# Reading an antibody interface, one side chain at a time

The starting design is an antibody Fv set against a large polyvalent protein associated domain-containing protein, possibly just one domain of it. Every structure and outcome here is a computed prediction, and none comes from an assay.

Target sequence: MAQAIITKFVNPTATRNPRVKATGWNGSLTITWRDDLGVYGNHRAAAEELIKKFNARAGVEFEIVAGGELPDQSGYAFIVA

Starting design: VH: QVQLQQSGTELKKPGASVKISCKATGYTITDHSMEWIKQRPGHGLEWIGEISLRHNYINYNENFKGKATFTANTSSNTVYMQLSSLTSEDSAVYYCARELFLGGLDYWGQGTLVTVSA VL: DIVMTQSQKFMSTSVGDRVSVTCKASQNVYDVVAWYQEKPGQSPKTLIYSATTRHSGVPDRFTGSASGTDFTLTITNVQSEDLAEYFCQQAFYSPATFGGGTKLEIK

A model of the two together, with the target as the first chain:
């Protein structure tokens, strides 16, 4: 069964750098935006970190198999299997 | 159909600046990042940087900070790159290209030749 | 910066042949690799993205493949119009770096 992870850009605040929030079926996390990654790379990295966390917790080997832009253009969706 | 139409050939003297336009048709420039690429014989293709209007984000290759400046006009659906303090090293073909949602480039402009000579 | 190495700068082949252009990334780039074709006098054209996915309108004789940090563009049934320079690019890291290019000559 495939699962989904949604990533969204999080705007900077007076005290916080830009971020990307990844939300999946069993939790979420936020990574700080990295200038050494591209726009897609930042979203992909957030999803990869969340998958790593899920895989370690559950003892499985999920990986990204597909992706697409959200319909409202607010971020990305990744399909994990 | 997506098209990127760049402004024409530029002949410049050292120390001048140049502003290259990249007009997009077939999509709205707020929907995709735009990247700029430099091509010189013997130096291959160099990534200059990207502008994302959606993320309010511009990232320059360190080698081009202070050289290149990106701007945009959303009402004309056009992205610009200005090159300052031109030298002979800036003589090249410059491309704008649209970033694919999944990374990489899907559509390229026709290129703008900039020649800098005394 | 990520180095994309195309070890062969020139390759020569014949119409109908099979040829493979290789590209090696200096570290994991999560298969965020594209292949571009630049014909003489023309701007680059996107062939492959995400290492293996053909861009719209690209003939199926162009195939991308990946193994770890090794990426390959394979052209089967080479045609005379395939005379071009081929570039790989990683687009996971910034700056998004290109390989040095491989010029394909058709005998």
């Amino acid at each position: 069964m495939a699962q989904a992870i949604i990533t969204k850009f999080v705007n900077p605040t007076a005290t916080r750098n830009p971020r990307v929030k990844a939300t999946g079926w069993n939790g979420s996390l936020t990574i700080t935006w990295r200038d050494d990654l591209g726009v897609y790379g930042n979203h992909r990295a957030a999803a990869e970190e969340l998958i790593k966390k899920f895989n370690a917790r559950a003892g499985v080997e999920f990986e990204i198999v597909a992706g697409g832009e959200l319909p409202d253009q607010s971020g990305y969706a990744f399909i994990v299997a | 159909q997506v098209q990127l139409q760049q402004s024409g050939t530029e002949l410049k003297k050292p120390g001048a600046s140049v502003k290259i336009s990249c007009k997009a048709t077939g999509y709205t420039i707020t929907d995709h990042s735009m990247e700029w690429i430099k091509q010189r014989p013997g130096h291959g293709l160099e990534w200059i940087g990207e502008i994302s209007l959606r993320h309010n984000y511009i990232n320059y290759n360190e080698n081009f900070k202070g050289k290149a400046t990106f701007t945009a006009n959303t009402s004309s659906n056009t992205v610009y790159m200005q090159l300052s303090s031109l030298t002979s090293e800036d003589s090249a073909v410059y491309y704008c290209a649209r970033e694919l949602f999944l990374g990489g480039l899907d559509y390229w402009g026709q290129g703008t030749l900039v020649t800098v000579s005394a | 910066d990520i180095v994309m190495t195309q070890s062969q700068k020139f390759m020569s082949t014949s119409v109908g042949d099979r040829v493979s252009v290789t590209c090696k990334a200096s570290q994991n780039v999560y298969d965020v690799v594209a292949w571009y074709q630049e014909k003489p006098g023309q701007s680059p054209k996107t062939l492959i993205y995400s290492a293996t996915t053909r861009h719209s309108g690209v003939p199926d004789r162009f195939t991308g493949s990946a193994s770890g940090t090794d990426f390959t563009l394979t052209i089967t049934n080479v045609q005379s119009e395939d005379l071009a320079e081929y570039f790989c690019q990683q687009a996971f890291y910034s700056p998004a770096t290109f390989g040095g290019g491989t010029k394909l000559e058709i005998k």

Numbering runs sequentially along each chain, without an antibody numbering scheme. Heavy CDR-H2 meets the target's Phe9, Trp33, Asp35 and Gln73, while CDR-H3 reaches the strand residues Glu69 and Tyr76. Light CDR-L3 follows the target's Asp36–Gly38 loop onto the helix carrying Gly41 and Arg44.

Each variant is built on the best design so far, called the reference, and compared with it.

## The two CDR3 loops

Judge the heavy F101Y variant: does predicted binding drop? Yes, it drops, and the reference stands. Heavy Phe101 packs against the target's Glu69 and Tyr76, and its backbone hydrogen-bonds to Tyr76. Tyrosine yields no reliable pose, perhaps because the site cannot accommodate its hydroxyl.

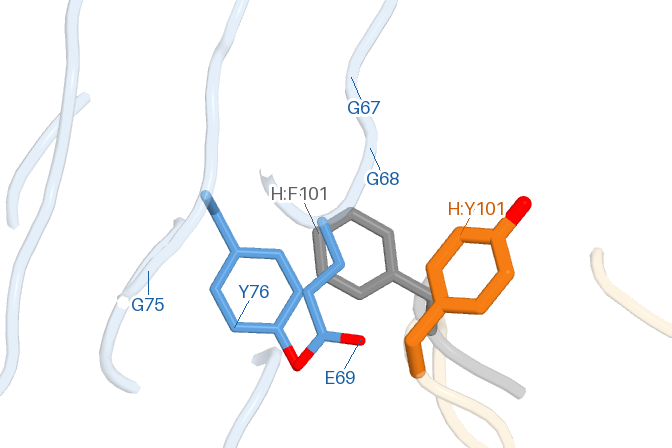
Heavy F101Y near the target's Glu69 and Tyr76, with the old side chain gray, the new one orange and target residues blue. Here and below, any dashes link polar atoms that lie close in one sampled model; the text goes by what most predictions agree on, which may be fewer bonds.

Does modelled binding get worse or better with light F92M? Better, and this becomes the reference. Methionine keeps the backbone hydrogen bond to the target's Gly38 and the packing on Gly41 and Arg44, trading Leu37 for Ala45. Light Asp31 also gains a salt bridge to the target's Arg44, which may contribute.

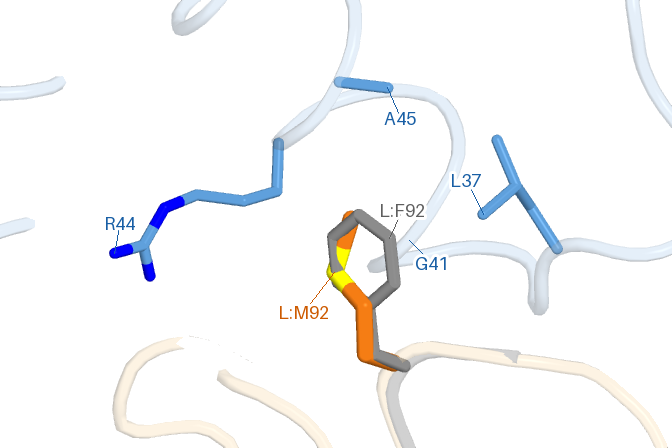
Light F92M beside the target's Leu37, Gly41, Arg44 and Ala45.

Is it true that heavy E99S with light M92F leaves binding unaffected? No, it is predicted to rise, and both are carried forward. Heavy Glu99 only grazes the target's Val39, and serine makes no lasting contact. The pose shifts: restored light Phe92 covers the target's Leu37, Tyr40, Gly41 and Arg44, and heavy Arg54 and His55 gain hydrogen bonds to its Asp72 backbone and Asn11, respectively.

This design differs from the start only by E99S, so that replacement accounts for the gain over the start. Removing a negative charge near an acidic target surface may be what helps.

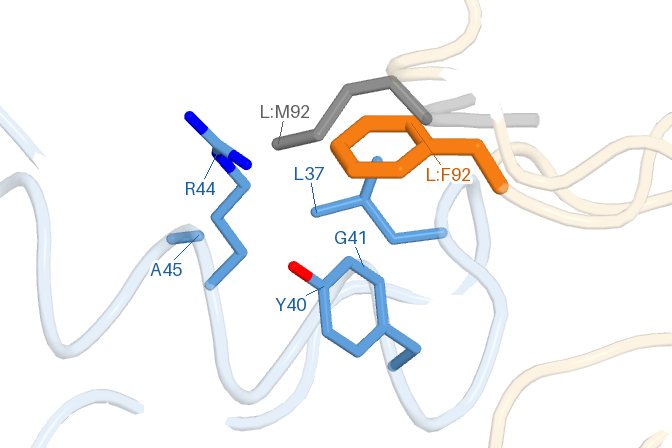
Light M92F with the target's Leu37, Tyr40, Gly41 and Arg44.

Take heavy L102F with light S94A: does predicted binding drop? No, it holds about steady, and neither is kept. Heavy Phe102 adds packing on the target's Tyr40 and a backbone hydrogen bond to Glu69, with no evident net benefit. Light Ala94 preserves serine's backbone bond to the target's Asp36, which needs no side-chain hydroxyl.

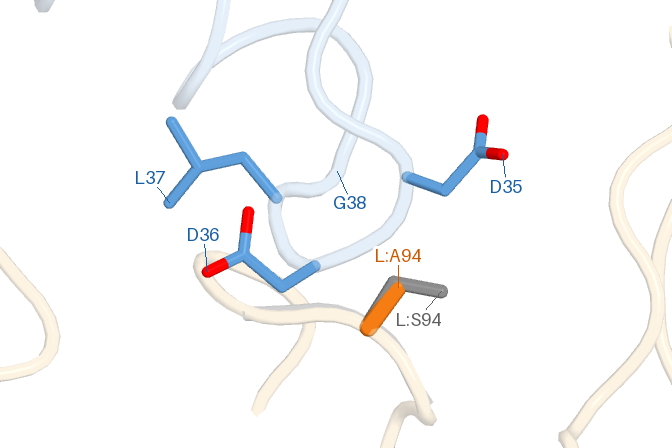
Light S94A along the target's Asp35–Gly38 loop.

## CDR-H2 and the aromatic contacts

Is modelled binding worse or better with heavy N56K and N59D? Much worse, and the model cannot settle on a pose. The original asparagines only brush the target's Pro12 and Asp35, respectively. Heavy Asp59 might repel the target's Asp35, but the paired change leaves the cause open.

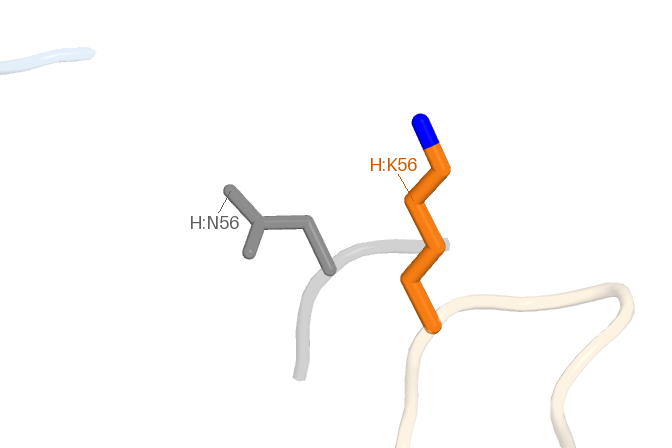
Heavy N56K, with no target residue close enough to draw.

Would heavy F101Y with light Y30Q leave binding unaffected? No, it is predicted to fall sharply, with no dependable pose. In the reference, heavy Phe101 packs on the target's Glu69, Gln73, Gly75 and Tyr76, and light Tyr30 on its Arg44. F101Y already does harm alone, so the part played by Y30Q is unclear.

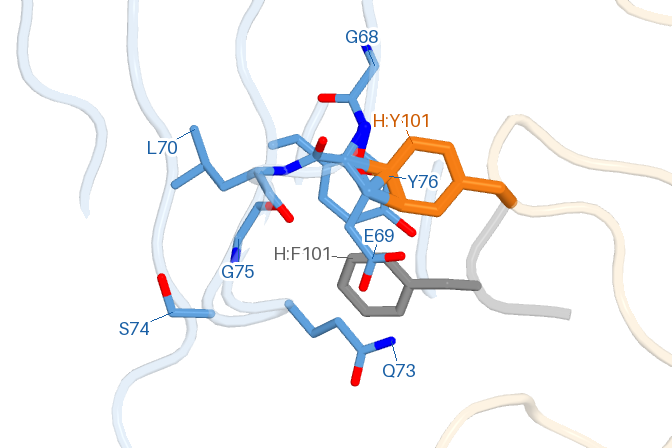
Heavy F101Y among the target's Glu69, Gln73, Gly75 and Tyr76.

Judge heavy N56H with light Y30W: does computed binding drop? No, it stays about level, and the reference is unchanged. Heavy His56 rests more fully on the target's Pro12, while light Trp30 takes over the packing on its Arg44. Either aromatic ring seems to suit that arginine.

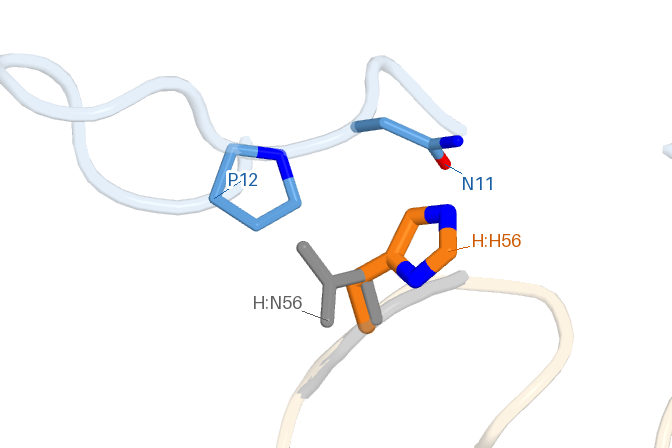
Heavy N56H next to the target's Asn11 and Pro12.

Does heavy F101Q make predicted binding worse or better? Far worse. Of phenylalanine's four target partners, glutamine keeps only Glu69, and the backbone bond to Tyr76 disappears. Together with the tyrosine result, this suggests a site that prefers a flat, wholly nonpolar ring.

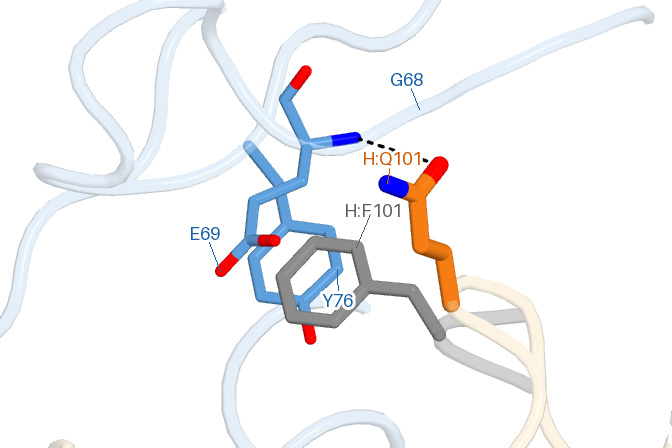
Heavy F101Q near the target's Glu69 and Tyr76, with the old binder laid onto the new pose.

Is it true that heavy H55L leaves binding unaffected? No, the prediction drops steeply. Leucine still packs on the target's Phe9 and adds Val39, but cannot make histidine's hydrogen bond to Asn11. Heavy Phe101 also loses the target's Gln73 and Gly75. Nonpolar packing alone appears insufficient at heavy 55.

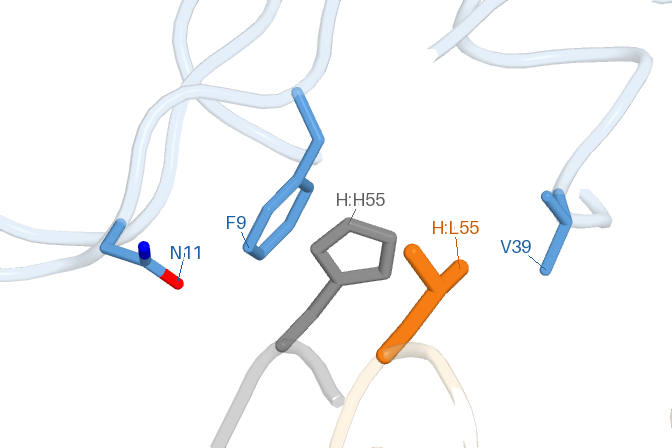
Heavy H55L with the target's Phe9, Asn11 and Val39.

## Around the target's acidic loops

Consider heavy R54S with light S94D: does predicted binding drop? Yes, heavily, and no convincing pose emerges. Heavy Arg54 hydrogen-bonds to the backbone of the target's Asp72 and Gln73, probably beyond serine's reach. Light Asp94 would also put a negative charge beside the target's Asp35 and Asp36. Either could be responsible.

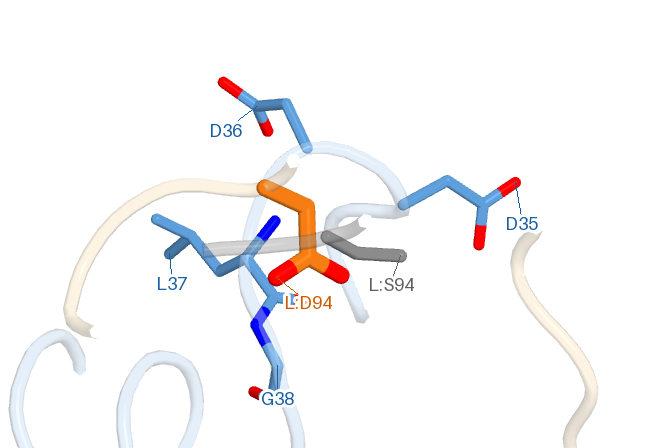
Light S94D beside the target's Asp35 and Asp36.

Is modelled binding worse or better with heavy R54F and light S94G? Much worse, again with the pose unresolved. Phenylalanine cannot donate arginine's hydrogen bonds, and glycine may loosen the light loop where it meets the target's Asp36. Losing heavy Arg54 is common to both of these pairs, though it is never tested alone.

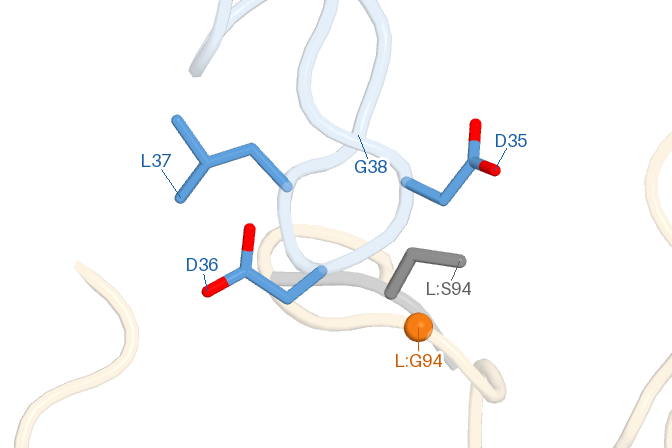
Light S94G against the target's Asp35–Gly38 loop.

Would heavy L100T with L102S leave binding unaffected? No, a large drop is predicted. Neither residue at heavy 100 holds a target contact, but heavy Leu102 packs on the target's Glu69 and Tyr76, whereas serine only skims Tyr40 and Gly67. The pose shifts, plausibly through lost hydrophobic bulk, although L100T could matter indirectly.

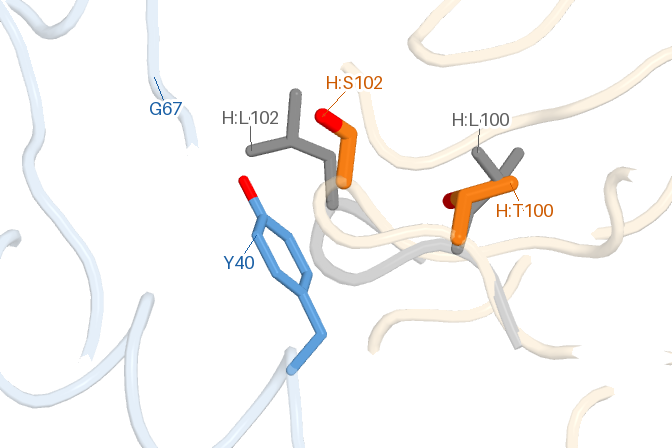
Heavy L102S and L100T near the target's Tyr40 and Gly67, with the old binder laid onto the new pose.

Judge light F92I with S94K: does computed binding drop? Yes, a long way. Light Ile92 loses the target's Leu37 and Tyr40 and the backbone bond to Gly38, while Lys94 holds Asp36 but lets go of Leu37. The pose moves, pulling heavy Arg54 off its backbone partners. Isoleucine's branching may fit poorly, but its effect cannot be separated from lysine's.

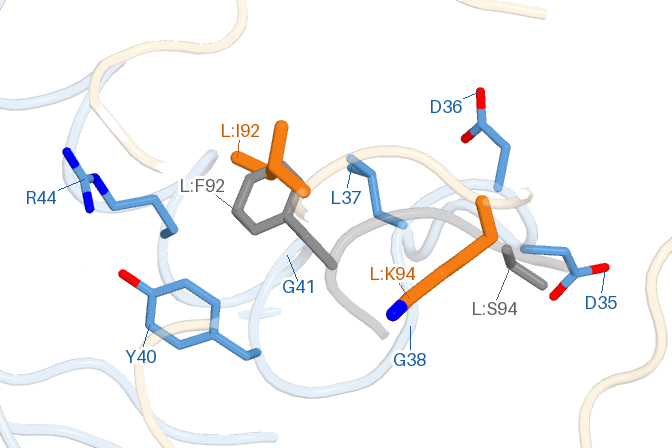
Light F92I and S94K with the target's Asp36, Leu37, Tyr40 and Arg44.

Does predicted binding get worse or better with heavy H55R and light S94N? Better, and the pair becomes the reference. Heavy Arg55 gives up the bond to the target's Asn11 but packs on Phe9 and Trp33, aromatic rings that can suit its flat, charged tip. Light Asn94 keeps the Asp36 bond and adds hydrogen bonds to the target's backbone at Asp35 and Leu37. Heavy Tyr57 gains bonds to the target's Trp33 and Asp35. Neither replacement can take sole credit.

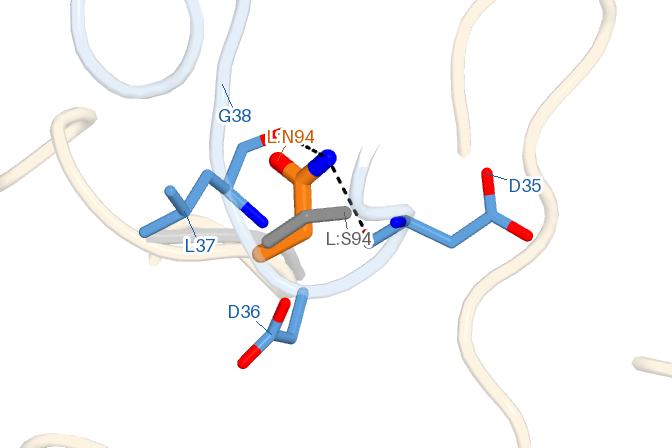
Light S94N with the target's Asp35, Asp36 and Leu37.

Is it true that heavy Y57H with F101V leaves binding unaffected? No, it is predicted to fall greatly, so the reference stays. The shorter heavy His57 hardly reaches the target's Trp33 and Asp35, losing both hydrogen bonds. Heavy Val101 keeps the backbone bond to the target's Tyr76 but packs only on Glu69. Both smaller side chains probably cost something.

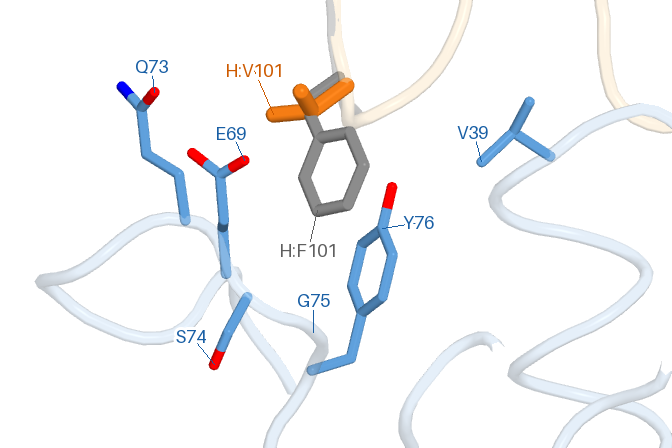
Heavy F101V among the target's Val39, Glu69, Gln73 and Tyr76.

## What this target wants

The best design carries heavy H55R, heavy E99S and light S94N. Its interface is modelled with confidence, and its predicted binding is far better than the start's.

Final design: VH: QVQLQQSGTELKKPGASVKISCKATGYTITDHSMEWIKQRPGHGLEWIGEISLRRNYINYNENFKGKATFTANTSSNTVYMQLSSLTSEDSAVYYCARSLFLGGLDYWGQGTLVTVSA VL: DIVMTQSQKFMSTSVGDRVSVTCKASQNVYDVVAWYQEKPGQSPKTLIYSATTRHSGVPDRFTGSASGTDFTLTITNVQSEDLAEYFCQQAFYNPATFGGGTKLEIK

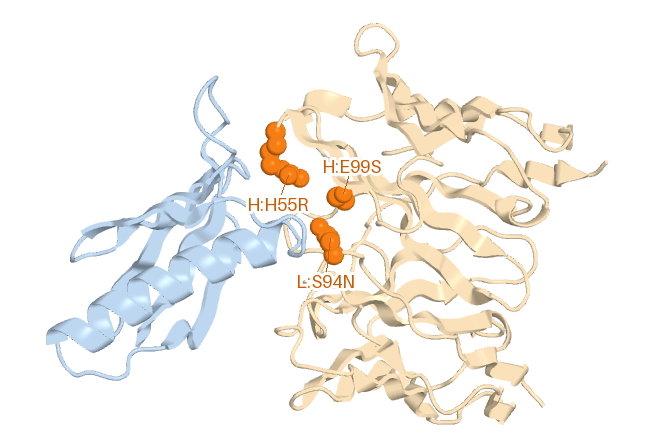
The final complex, with the target pale blue, the binder pale orange and side chains that differ from the start as orange spheres.

The predictions favor phenylalanine at heavy 101, against the target's Glu69 and Tyr76, with leucine or phenylalanine at heavy 102 and serine over glutamate at heavy 99. In CDR-H2, they favor Arg54 for the target's Asp72–Gln73 backbone, Tyr57 for Trp33 and Asp35, and a residue at 55 that is polar yet packs on Phe9, such as arginine or histidine.

On the light chain, they favor phenylalanine or methionine at 92 against the helix, an aromatic at 30 beside the target's Arg44, and a small neutral residue at 94, with asparagine adding bonds to the target's backbone.

They argue against tyrosine or glutamine at heavy 101 and leucine at heavy 55. With less certainty, since these changes come in pairs, they also discourage replacing heavy Arg54, shrinking heavy 57, 101 or 102, and placing negative charge near the target's Asp35 and Asp36.